# Minibinder changes against a DUF3575 protein

The target was a DUF3575 domain-containing protein from Spirochaetales.

Target sequence: MKKAVLATVMMLALFSAGAKEGSSLSVCLDIRSFDALFLPTLQAESVVRLHLDEEFSLRIPLSLTSDLLYNEARLWETGLFLDYHPFGNGAYLSVSLLQIGIFSGADKPEGGILYLNEVAFGYTWRIGKALYLEPRLSVRDPSGVFEDEYELVSRTFPDRSKFRFSVLFGWEFLSIPNF

Starting binder: QPEFADAILQFFELLQPEVIEAVRESGDGDDSEKRVEKLRENFDFVLVILRFFFSFHERRRARR

Computed backbone of the complex, before any changes:
Amino acid sequence: MKKAVLATVMMLALFSAGAKEGSSLSVCLDIRSFDALFLPTLQAESVVRLHLDEEFSLRIPLSLTSDLLYNEARLWETGLFLDYHPFGNGAYLSVSLLQIGIFSGADKPEGGILYLNEVAFGYTWRIGKALYLEPRLSVRDPSGVFEDEYELVSRTFPDRSKFRFSVLFGWEFLSIPNF
Amino acid sequence: QPEFADAILQFFELLQPEVIEAVRESGDGDDSEKRVEKLRENFDFVLVILRFFFSFHERRRARR
């Protein structure tokens, strides 16, 4: 508890230091969250994204994986990601600095807190003044360090794979103008 | 121009021991030490990626 509060305060401090001229905040929804209307496994995701400057962004995702038909197992995931835009345009690379998963609602598998990792490649395509679409390819456990954790996830949710293609719909609701 | 690269790296280096200690406090003996070892390996992987990002960042600043 106290260490989580410290981490939150440190993240808020980084947020405050990063929220300068040209910074913005957005919320995104993975439009593939609606796949649950057609598939047995829900994989929904939303993201709070802090656009620090033209090269760096931070992401705090919250995602839910759930089997809608057969079991009560749920996997919540959250974390802190760093995005880097090497060309100063919409193209980016993303890496999880810390990613955790929390099983809830089920007495199996042997569940609890999982430590996870992920990289992603995407393109933030602005389609309006404050709106964007963002195709994104994610690679889960790129280093193989968390093979056992992802094996557990795959046994629980067989429709999850190492790769995921997503399309985020984003709304930039707060901007700090350049002066 | 502000240098986010240095701040991000410093934050990540400060984050690592706090995460490791939290894992040890919540853990179940041998399983928690196994988790700590995995976390250290993953943090090393992330550092490689961050250094790659920052190398590109420094190159862009030099060209500017």

All structures and effects on binding reported here were computed, not measured.

## The binder helices against the target's hydrophobic surface

The first mutant combined L15F and V46N. Binder L15, in helix 1, grazed target L98, while V46, in helix 2, rested on target V95 and L97. Predicted binding was weaker, so the starting design remained the current lead. F15 packed against target L98, and N46 hydrogen-bonded to the target S96 backbone, probably a poor trade for valine's hydrophobic contacts.

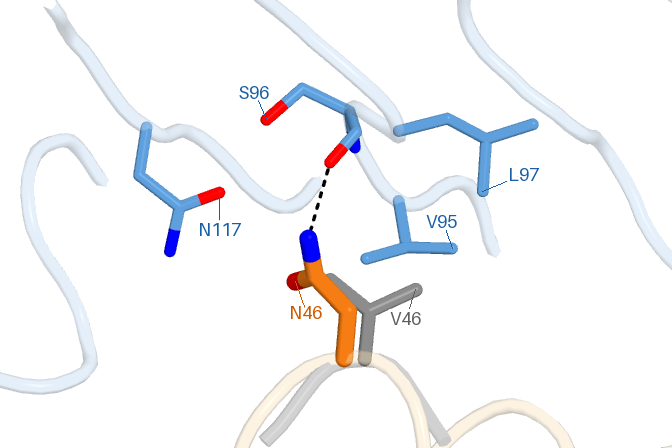
V46N near target V95, S96 and L97, with the old side chain gray, the new one orange and target residues blue. The close-ups each come from a single predicted structure, whose polar contacts are dashed; the text follows the consensus of the predictions, so the two can differ.

F4L and F11H changed helix 1, where F4 touched target G18, L52 and D53, and F11 touched target M10, L14 and L80. Predicted binding hardly moved, and neither change was kept. L4 lay against target L52 and F56, while H11 retained only target L14. New contacts from binder L15, E18 and A22 may have compensated.

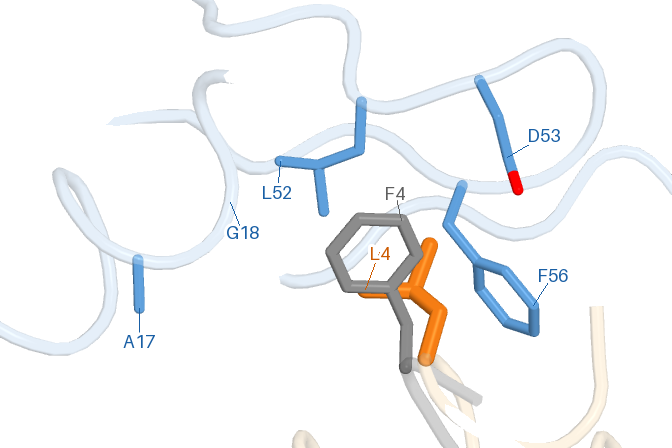
F4L beside target G18, L52, D53 and F56.

Next came F11M, L14V and V19E. Binder F11 lay on target M10, L14 and L80, binder L14 had no stable partner, and V19 touched target L98. The predicted loss was large. M11 preserved the ring's partners, V14 reached target M10, and E19 left target L98 to hydrogen-bond with target Y115. A charge beside a hydrophobic patch may have been costly, though binder I8 also lost target F56.

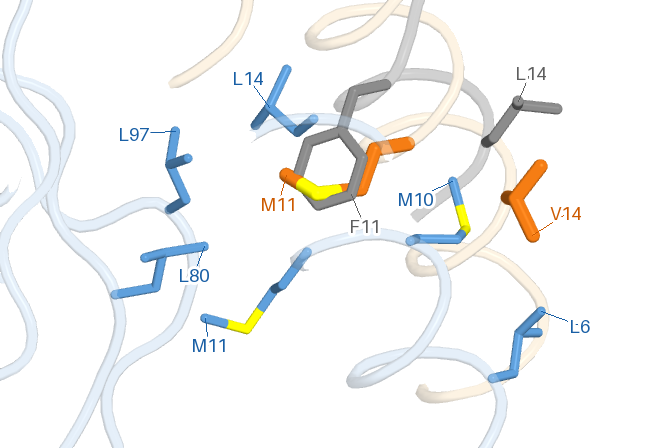
F11M and L14V with target M10, L14 and L80.

I8A, L14H and V46F altered binder I8, which touched target F56 and L82, the unengaged L14, and V46, on target V95 and L97. Predicted binding was far weaker. No reliable pose emerged, so a cavity at position 8 and crowding at 46 are only possible explanations.

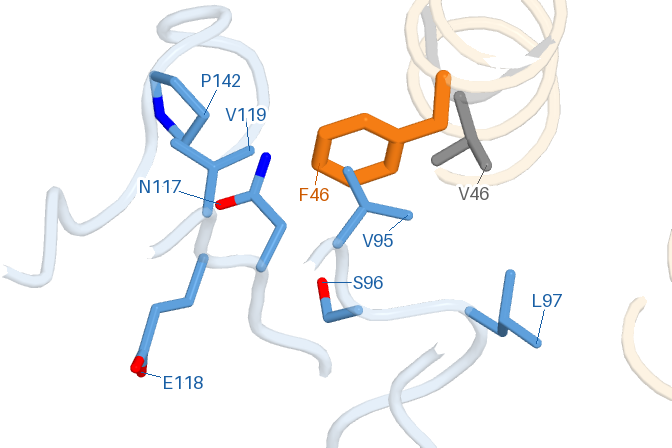
V46F with target V95, L97 and N117.

Another mutant carried F11R, F12I and R60T. Binder F11 sat on the target's M10 patch, F12 touched target L97, and R60, late in helix 2, met target P86 and formed a salt bridge with target E55. A large predicted loss followed. The binder shifted: R11 hydrogen-bonded to the target L14 backbone, I12 kept target L97, and T60 had no lasting contact. Both the charge among nonpolar residues and the lost salt bridge could have contributed.

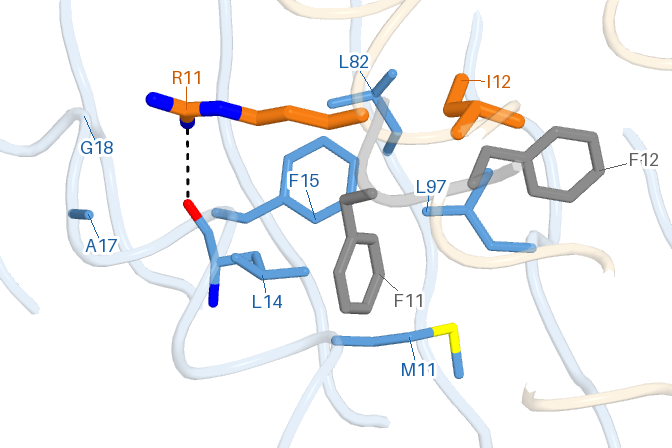
F11R and F12I near target L14 and L97.

F11Y added a hydroxyl to the binder ring facing target M10, L14 and L80, while I49K replaced a helix 2 residue resting on target V95. Predicted binding fell sharply, and the binder could not be placed with confidence. Burying lysine against valine is a plausible cause, but it was not tested alone.

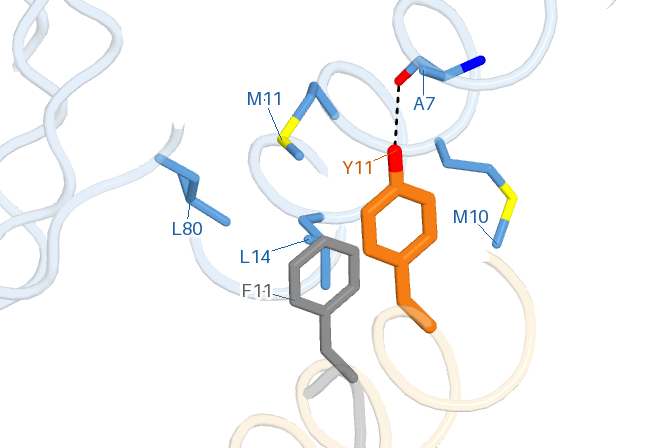
F11Y with target M10, L14 and L80.

## Around target F56 and Y84

V23L enlarged a binder residue touching target Y115. Its companion, H57F, replaced a histidine that packed against target E55, F56 and Y84 and hydrogen-bonded to E55 and, through backbone, to Y84. The result was a large predicted loss. Without a trustworthy pose, contacts could not explain it.

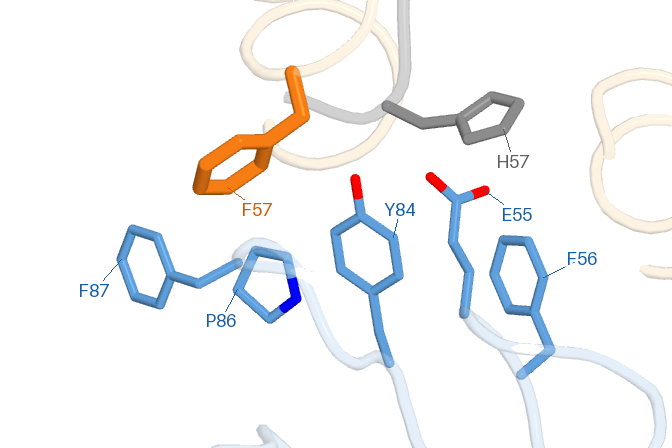
H57F near target E55, F56 and Y84.

P2Y and F56D lay at opposite ends of the binder. P2, in the opening loop, brushed target K20, and binder F56, in helix 2, rested on target Y84 and P86. This mutant gave a predicted gain and became the current lead. Y2 packed against target D53 and F56 and hydrogen-bonded to D53, D56 hydrogen-bonded to target Y84, and binder E3 gained a salt bridge with target K20. These additions apparently outweighed the loss of binder H57's hydrogen bond to target E55.

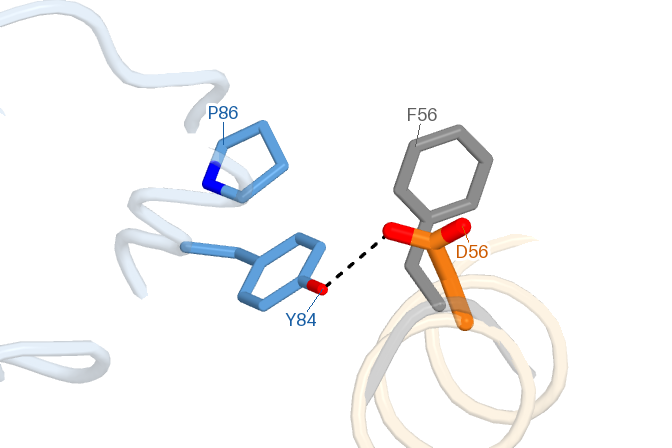
F56D beside target Y84 and P86.

On that background, L15F and H57Y replaced binder L15, now settled on target L98, and H57, on target E55, F56 and Y84. Predicted binding weakened. Both new rings kept the old partners, but binder F11 lost target L80 and V19 lost target Y115. The bulkier F15 may have displaced its helix 1 neighbors.

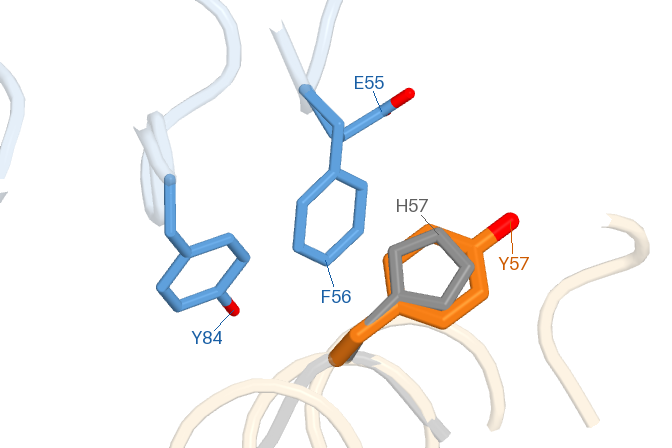
H57Y with target E55, F56 and Y84.

## From target Y115 across the central face

V19M and A22H enlarged helix 1 residues: V19 touched target L98 and Y115, and A22 only skimmed Y115. The pair brought a predicted loss. M19 kept its partners, and H22 touched target I113 and hydrogen-bonded to target Y115. However, binder V46 lost target L97, suggesting that extra bulk here disturbed the central packing.

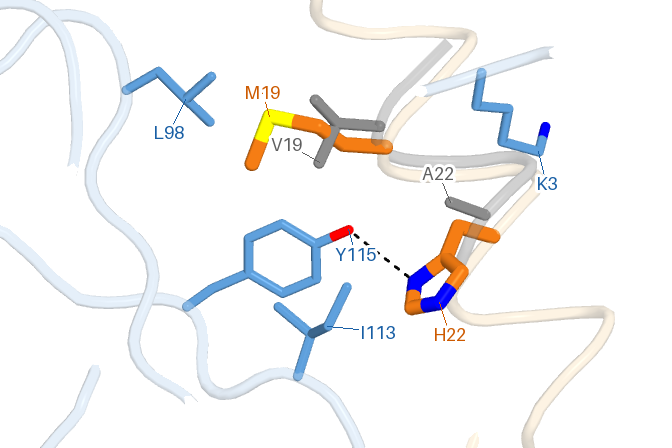
V19M and A22H near target L98, I113 and Y115.

V19M and A22H, at the same target L98 and Y115 site, were then joined by R61K, at a binder position with no steady partner. Again predicted binding was weaker than the current lead's. K61 found no partner either, H22 still bonded to target Y115, and binder V46 again lost target L97, consistent with the same disturbance.

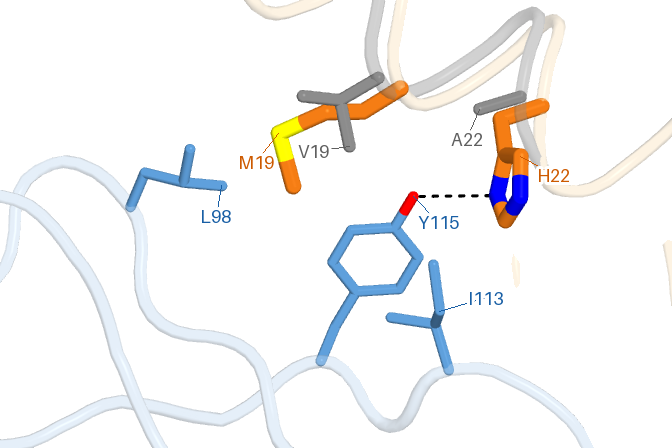
V19M and A22H with target L98, I113 and Y115.

F11S removed the binder ring from target M10, L14 and L80, and E18Q neutralized a helix 1 residue in faint contact with target K3 and L6. Predicted binding was much weaker. S11 merely grazed target L14, Q18 grazed target L6, and binder L15 and V19 lost target L98 and Y115, respectively. Serine was probably too small to support this stretch of helix.

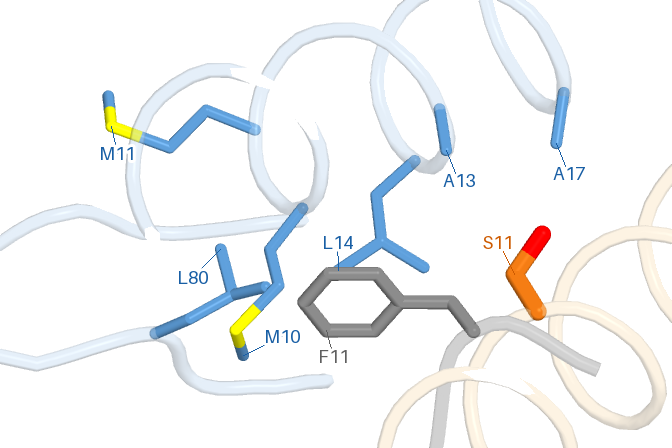
F11S near target M10, L14 and L80.

F11L was paired with F53M. Binder F11 faced the same patch, and F53, in helix 2, covered target Y84, L93 and V95. Predicted binding was essentially unchanged, and the current lead stood. L11 made only light contacts, while M53 kept the ring's partners and added target L82. Nonpolar bulk without a ring seemed adequate, although opposing effects could have canceled.

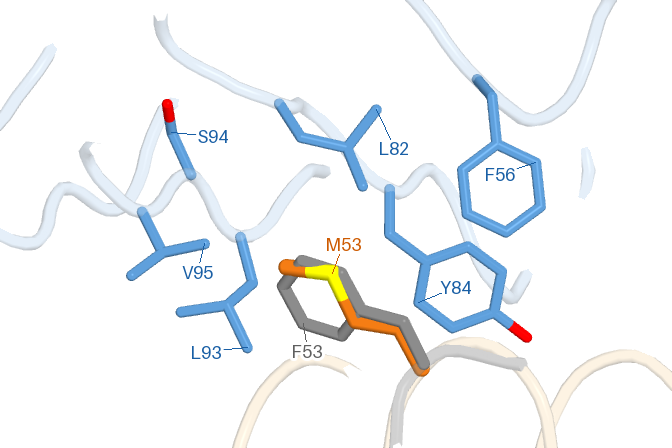
F53M among target L82, Y84, L93 and V95.

V19T and K38E replaced binder V19, on target L98 and Y115, and K38, which touched target V145 and formed salt bridges with target D148 and E149. There was no clear predicted gain or loss, and neither change was adopted. T19 kept target Y115, and E38 packed on target V145 and F146 despite the like charges nearby. A new salt bridge from binder K34 to target D148 may have offset the repulsion.

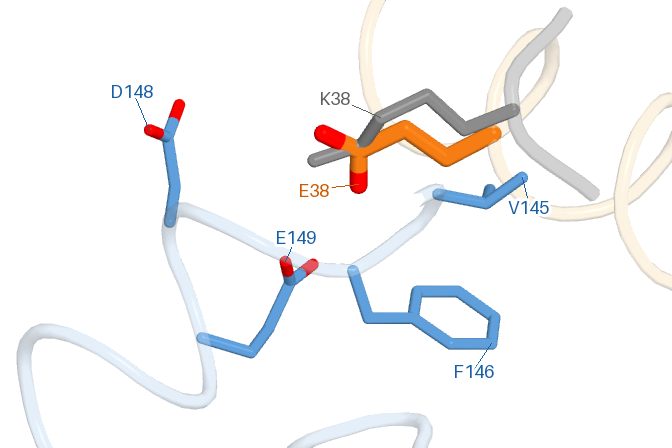
K38E near target V145, F146, D148 and E149.

## The edges of the interface

F4Y, E25R and H57Y came together. Binder F4 touched target K20 and L52, E25 had no stable contact, and H57 lay against target E55, F56 and Y84. Predicted binding was stronger, and all three changes entered the current lead. Y4 hydrogen-bonded to the target S16 backbone, R25 stayed unengaged, and Y57 kept histidine's partners. The new hydrogen bond is a plausible source of the gain, though no mutant isolated it.

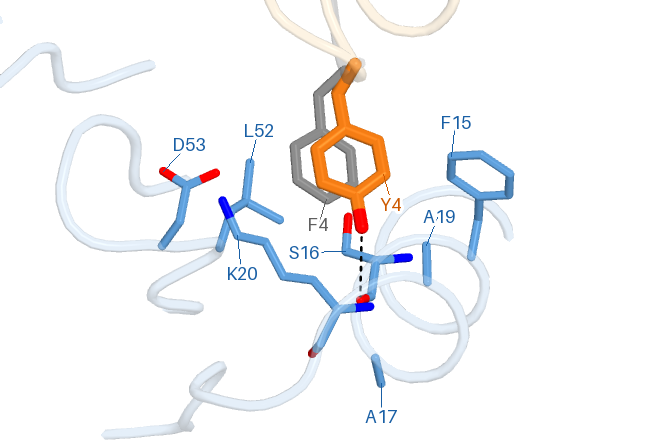
F4Y with target S16, K20 and L52.

F12Y, R35L and F43H followed. Binder F12 rested on target L97, F43 brushed that same leucine, and R35, early in helix 2, hydrogen-bonded to the target I113 backbone. This produced a predicted loss. Y12 kept target L97, H43 had no steady partner, and L35 touched target Y115 but could not replace arginine's hydrogen bond. Binder Y2 also lost target D53 and F56, so the cost may have been spread across both ends.

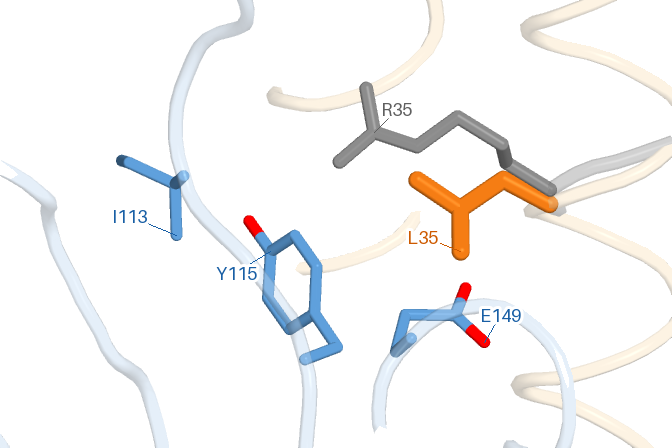
R35L near target I113 and Y115.

L15F and R61K changed binder L15, on target L98, and the unengaged R61. Predicted binding came out weaker. F15 added target L97 and K61 formed a salt bridge with target E55, while binder K38 lost target F146 and R60 lost target F87. The contacts did not clearly explain the result, but every mutant containing L15F had shown a predicted loss.

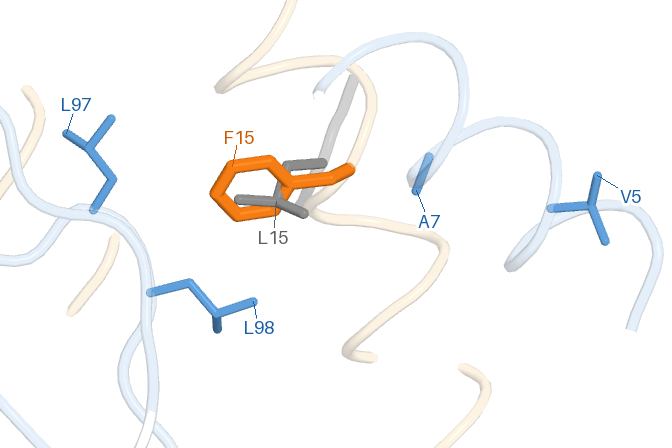
L15F beside target L97 and L98.

## What the target wants

The best design carried P2Y, F4Y, E25R, F56D and H57Y. Its modelled interface was confident, and its predicted binding was far stronger than the starting design's.

Final binder: QYEYADAILQFFELLQPEVIEAVRRSGDGDDSEKRVEKLRENFDFVLVILRFFFSDYERRRARR

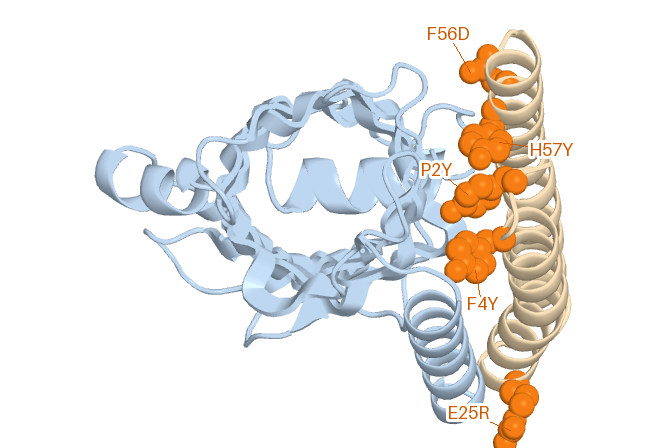
The final complex, with the target pale blue, the binder pale orange and side chains that differ from the start as orange spheres.

The predictions favored a hydrophobic center, with binder I8, F11, F12, L15, V19, V46, I49, L50, F53 and F54 covering target F56, L80, L82, L93, V95, L97 and L98. Leucine or histidine at binder position 11, methionine at 53 and threonine at 19 were tolerated in combination with other changes.

At the edges, the predictions favored hydrogen-bonding side chains: binder Y2 to target D53, Y4 to the target S16 backbone, and D56 to target Y84, with Y57 packed alongside. Binder R35 and N42 retained their hydrogen bonds to target I113 and N117, although these were never tested alone.

Predicted losses argued against charge at binder positions 11, 19 and 49, very small residues at 8 and 11, asparagine or phenylalanine at 46, and extra bulk at 15, 19 and 22. These warnings all came from combined changes, and added contacts did not by themselves ensure a predicted gain.